Side-chain swaps in a minibinder against a bacterial HMA domain

The target is an HMA domain-containing protein from Bacteroidota, and the sequence used may represent just one domain of it.

Target sequence: MKKLELSIPGMQSAHCQETVNNAIKTINGIEVQHMEAGKLSVSIDSAEIKELVNAIEKAGYEVSNYDSQNFRAIESDDYAS

The starting design is a minibinder of 82 residues: SRFPVNFRGLSLKNTRIVLNGMAIDLADAAIKSTGPDRDELVRRATAIIRELRILKRQGATQEQLDRLRAAAEEIARRLEAQ

A model of the two together, with the target as the first chain:
């Protein structure tokens, strides 16, 4: 399990936070530690970190302290996101 | 305000990112609205999201983001007036 702190500047409103929470809460082994405007803290298995970032990006939000372009290239052919 | 966004002091990148989050909220609110302007507001919010995606790939100027911010704020005003 690894503790992550993600910066999501577009996630400012309560609605945005709820949307992100709904997108990520089904990820296996995730525990949301804290969420506030622009910030998400989770405990998660290292193997699931790419799924976490992908779920946030698929919901339409950008994680500014993680390269979404590089992440997409690593996940190759995932056009559903 | 239903769409509280503070753009003060943001870099061009963070302005684009925050504006994208605002535009998503506006699209969701417009889809759920029942006023006579619903379809138009959905189209406008969706267009802002699409444009921001293009600007992510190309790079954005402050002028481009100011124009999109003004468009987003107008959608917000019309939704709040309902």
């Amino acid at each position: 399990m690894k503790k992550l702190e993600l910066s999501i500047p577009g996630m400012q409103s309560a609605h945005c936070q709820e949307t992100v929470n709904n997108a990520i809460k089904t990820i296996n082994g995730i525990e949301v530690q804290h969420m506030e405007a622009g910030k998400l803290s989770v405990s998660i298995d290292s193997a699931e970190i790419k799924e976490l970032v992908n779920a946030i990006e698929k919901a339409g939000y950008e994680v500014s302290n993680y390269d979404s372009q590089n992440f997409r290239a690593i996940e190759s052919d995932d056009y559903a996101s | 305000s239903r769409f509280p966004v503070n753009f003060r002091g943001l870099s061009l990148k963070n302005t684009r990112i925050v504006l994208n989050g605002m535009a998503i909220d506006l699209a969701d609110a417009a889809i759920k609205s029942t006023g006579p302007d619903r379809d138009e507001l959905v189209r406008r919010a969706t267009a802002i999201i699409r444009e921001l995606r293009i600007l992510k790939r190309q790079g954005a100027t402050q002028e481009q983001l100011d124009r999109l911010r003004a468009a987003a704020e107008e959608i917000a005003r019309r939704l709040e007036a309902q």

The target's site comprises H15, C16, E57 and A59 in helices, and P9, G10, Q12, S13, G60, Y61, E62 and S64 in loops. The binder meets it mainly through helix 1, with a contribution from helix 2. None of these binders has been made or assayed, and all structures and binding effects are computed. Below, residues belong to the binder unless assigned to the target, and each variant is built on the current lead, the best design so far.

1. L12D/K13E/K56R changes both helices. L12 has no stable target contact, K13 grazes target E62 and S64, and K56 packs against and forms a salt bridge with target E62. From what the model says, these swaps likely diminish binding. No reliable pose emerges. Added negative charge near target E62 may be responsible, but the swaps cannot be separated here.

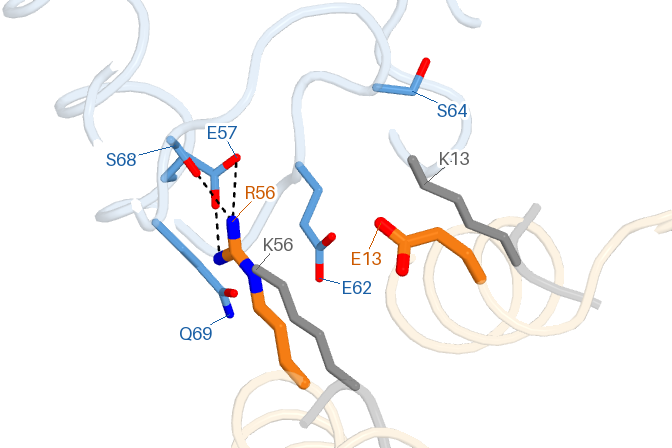
K56R and K13E near target E57, E62 and S64, with old side chains in gray, new ones in orange and target residues in blue. Each close-up shows one of several predicted models, with close polar atoms joined by dashes; a bond that most other predictions lack is treated as absent in the text.

2. I24T/D25Q/A27L alters helix 1, where I24 rests against target Y61, D25 hydrogen-bonds to target S13, and A27 has no lasting contact. In the calculations, the combination appears to boost binding greatly, and it becomes the current lead. T24 hydrogen-bonds to the target's G60 backbone and packs against G60 and Y61. Q25 keeps the bond to target S13 and also lies against H15 and C16. L27 stays out of contact, and D28 loses its packing against target H15. The new hydroxyl and longer amide plausibly suit this partly polar surface, though no swap can be credited alone.

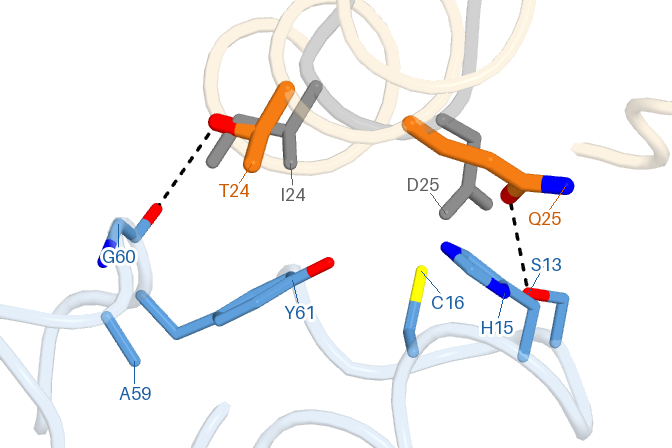
D25Q and I24T beside target S13, H15, C16, G60 and Y61.

3. N14E/R16Q/Q25H replaces N14, which skims target P9 and S64, R16, which pairs with target E62, and Q25, which spans target S13, H15 and C16. The predicted effect on binding is strongly unfavorable. The complex cannot be modelled with confidence. Losing a positive charge and adding a negative one may be costly near target E62, and a rigid histidine may fit less well than glutamine.

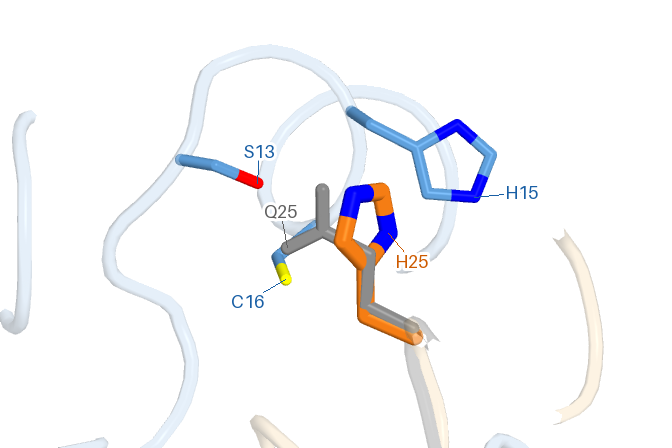
Q25H overlaid on the earlier pose, with target S13, H15 and C16.

4. K32H/K56Y exchanges K32, at the edge of target H15, and K56, the salt-bridge partner of target E62. If tested, this variant is expected to come out far behind the current lead. It has no dependable pose. Tyrosine cannot supply the charge that pairs with glutamate, a likely cause, although K32H may contribute.

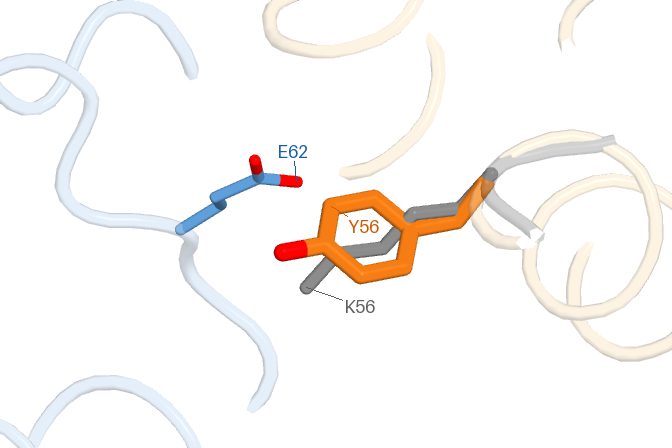
K56Y overlaid on the earlier pose, with target E62.

5. K13Y/T24S/D28R changes the peripheral K13, the T24 that engages target G60 and Y61, and D28, which in the current lead hydrogen-bonds to target H15. For this variant, modelled binding probably deteriorates sharply. Its placement is uncertain. Serine lacks threonine's methyl group for packing, and arginine cannot accept a hydrogen bond as aspartate does, so either could matter, as could the bulky Y13.

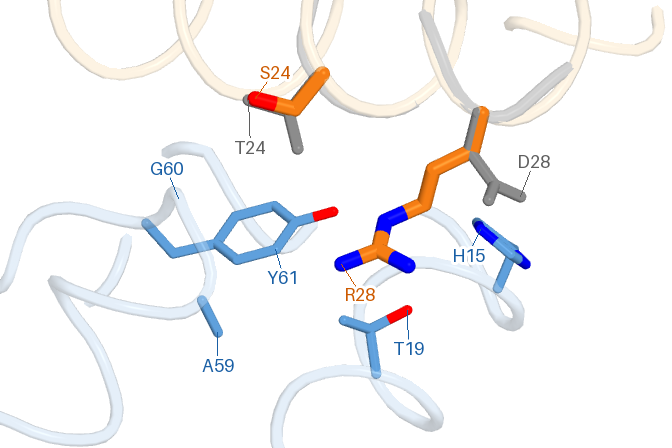
T24S and D28R overlaid on the earlier pose, with target H15, G60 and Y61.

6. I17T acts alone on a helix 1 residue packed against target P9 and E62. With this swap, the predicted association seems to deteriorate severely. No convincing pose remains. The smaller, more polar threonine probably covers the proline ring and the glutamate's carbon chain less well than isoleucine.

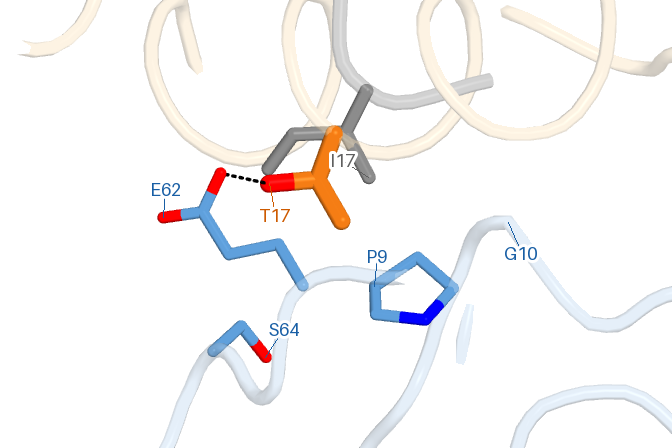
I17T among target P9, G10, E62 and S64.

7. K56H changes only the lysine paired with target E62. According to the model, it likely diminishes binding by a wide margin. The binder is no longer placed reliably. Histidine is shorter and mostly uncharged at neutral pH, which suggests that this position needs both reach and positive charge.

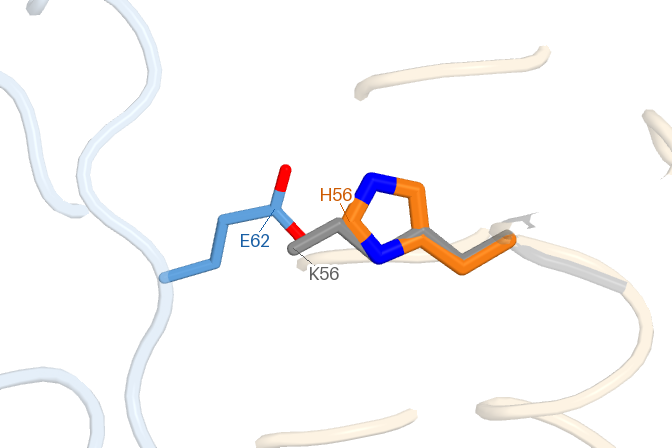
K56H overlaid on the earlier pose, with target E62.

8. I17T/V18L/K32Q alters I17 and V18, both in contact with target P9, and K32, which brushes target H15. Computationally, the set appears to compromise binding heavily. The pose is unresolved. I17T is damaging enough by itself to explain this, so little is learned about the other swaps.

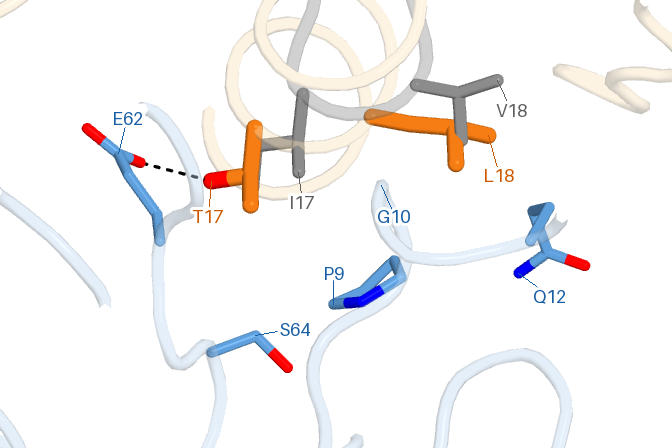
I17T and V18L near target P9, G10, Q12 and E62.

9. V18L/K56D replaces the valine against target P9 and the lysine against target E62. The computed effect on binding is highly unfavorable. No trustworthy pose is found. Aspartate would put like charges where a salt bridge stood, a sufficient explanation that leaves the effect of V18L unknown.

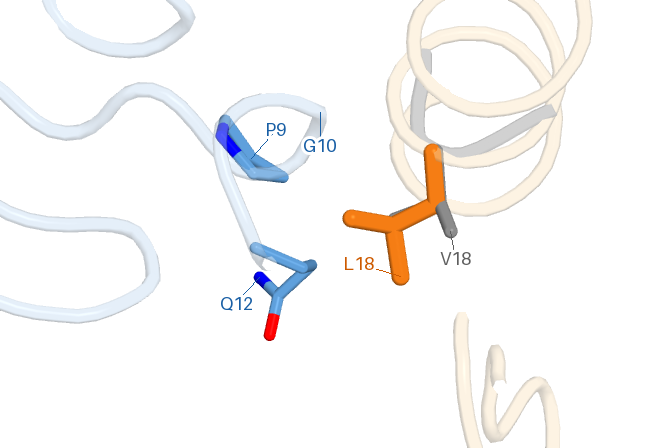
V18L overlaid on the earlier pose, with target P9, G10 and Q12.

10. I49K changes a helix 2 residue with no stable target contact. If tested, it is predicted to come out far ahead of the current lead, and it takes over that role, keeping I24T/D25Q/A27L. K49 only grazes target G60, too little to explain so large a gain. A long cationic side chain may suit the acidic surroundings of target E57 and E62.

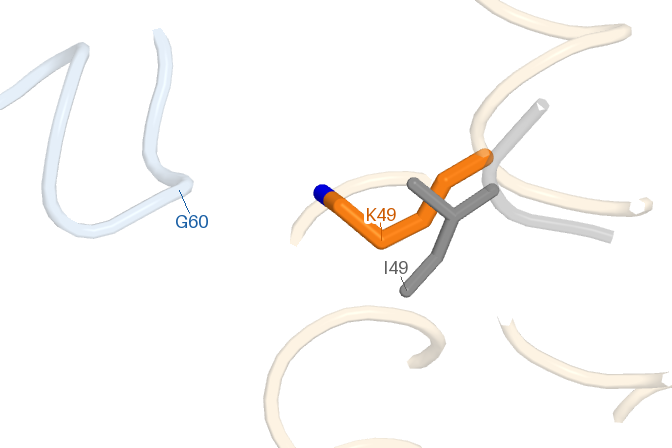
I49K beside target G60.

11. S11T/L12V/K49I changes S11 in a loop and L12 in helix 1, neither in steady contact, and removes the lysine near target G60. For this variant, predicted binding probably deteriorates substantially. None of the new residues holds a target contact. Undoing I49K is the simplest explanation, though the other swaps may share in the loss.

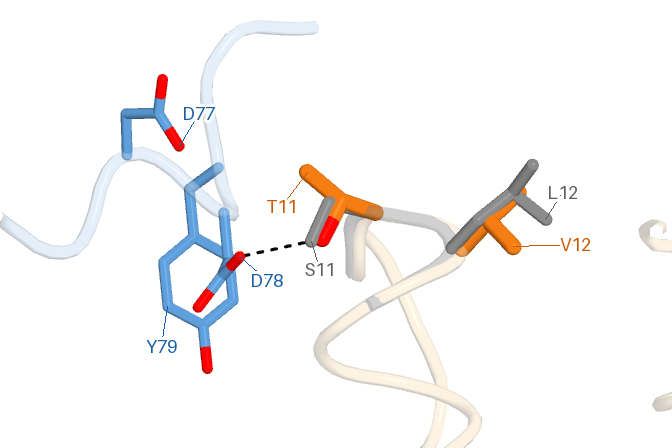
S11T and L12V, with the old binder overlaid on the new pose, and target D77, D78 and Y79.

12. N20R/M22E replaces N20, which hydrogen-bonds to the target's G60 backbone, and M22, which has no persistent contact. With these swaps, the modelled association seems to deteriorate markedly. Yet R20 forms salt bridges with target E57, E62 and D78, hydrogen-bonds to the E57 backbone and packs against G60, while E22 stays out of contact. These contacts do not explain the decline. The lost bond to target G60 may matter more, or E22 may unsettle the binder's own fold.

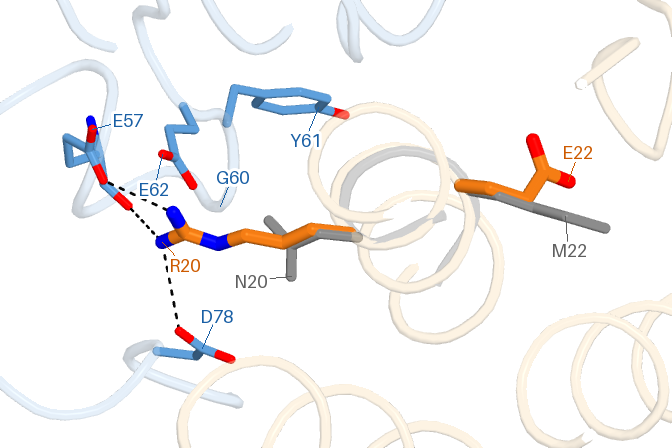
N20R and M22E, with the old binder overlaid on the new pose, and target E57, G60, E62 and D78.

13. G21N/K32A changes G21, which lies close to target G10, G60 and Y61, and K32, on the fringe of target H15. On the model's evidence, the pair likely diminishes binding drastically. No credible pose results. Glycine may let helix 1 approach the target's loops more closely than asparagine allows, although K32A is not tried separately.

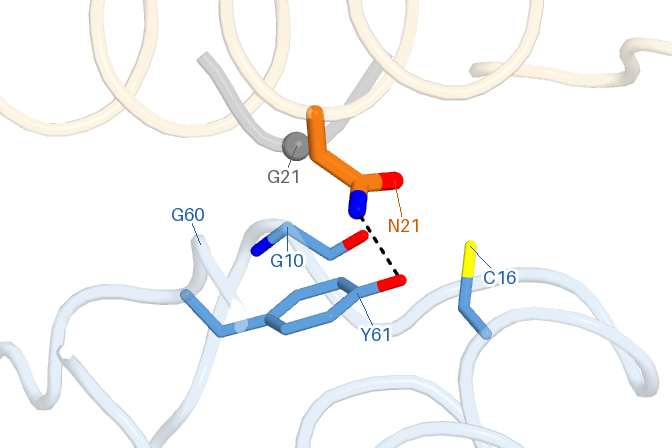
G21N among target G10, C16, G60 and Y61.

14. P4H/N20E/T24D alters P4, a loop residue that brushes target Q12, along with N20 and T24, both hydrogen-bonded to the target's G60 backbone. In the calculations, it appears to compromise binding severely. The binder's position is undefined. Charged carboxylates cannot donate hydrogen bonds to a backbone carbonyl and may be repelled by target E62, which could account for the result.

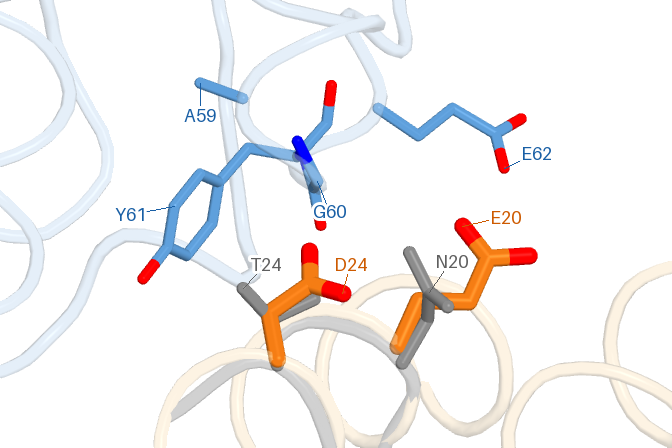
T24D and N20E overlaid on the earlier pose, with target G60, Y61 and E62.

15. N14Q/K56R lengthens N14, marginally in contact with target P9 and S64, and replaces the lysine paired with target E62. The predicted effect on binding is favorable, and this variant becomes the current lead. Q14 remains marginal, whereas R56 keeps the packing and salt bridge with target E62 and also pairs with E57. Arginine's broad charged group probably explains the gain, though N14Q may help. The setback in variant 1 therefore more likely reflects L12D/K13E or that earlier background.

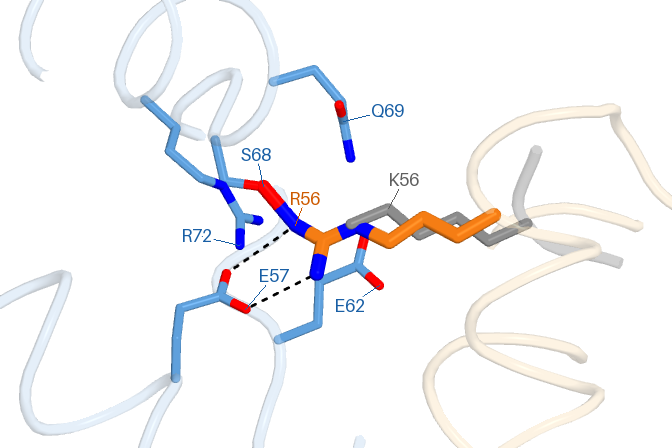
K56R near target E57, E62 and R72.

16. Q25I replaces the glutamine that hydrogen-bonds to target S13 and lies against H15 and C16. If tested, it is expected to fall far behind the current lead. I25 retains only the packing against target C16, and D28 loses its hydrogen bond to target H15. A branched nonpolar side chain apparently cannot sustain this polar network.

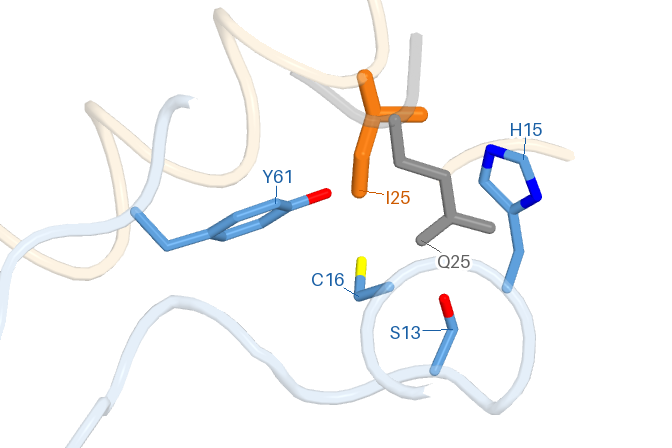
Q25I beside target S13, H15, C16 and Y61.

The best design overall is variant 15, carrying N14Q/I24T/D25Q/A27L/I49K/K56R. Its predicted binding is far better than that of the starting design, and its interface is modelled with confidence.

Final sequence: SRFPVNFRGLSLKQTRIVLNGMATQLLDAAIKSTGPDRDELVRRATAIKRELRILRRQGATQEQLDRLRAAAEEIARRLEAQ

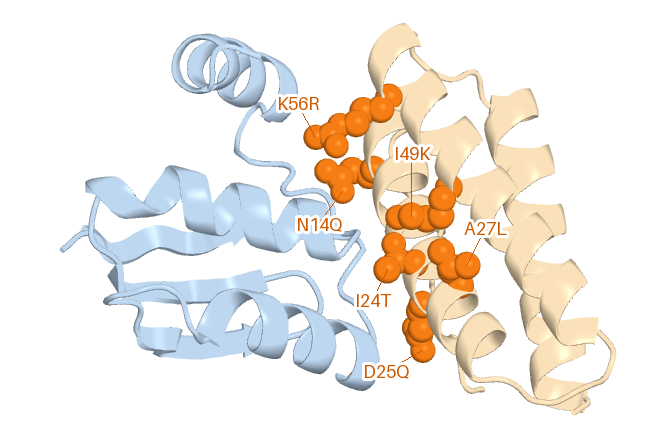
The whole final complex, with the target in pale blue, the binder in pale orange and side chains that differ from the start as orange spheres.

The predictions favor a binder that presents long, positively charged side chains to the target's acidic patch, with R16 pairing with target E62 and R56 with both E57 and E62. They favor hydrogen-bond donors at the target's G60 backbone, supplied by N20, T24 and, in the final model, K49, with T24 also packing against target Y61. Nonpolar I17 and V18 cover target P9, while polar Q25 and D28 engage target S13 and H15. Single swaps give the firmest support to isoleucine at 17, glutamine at 25, lysine at 49 and a positive charge at 56.

The predictions disfavor a smaller polar residue at 17, a nonpolar one at 25 or 49, and an uncharged or acidic one at 56. Less certainly, since the swaps came in groups, they argue against enlarging G21, placing acids at 20 and 24, or trading the backbone bond of N20 for extra salt bridges.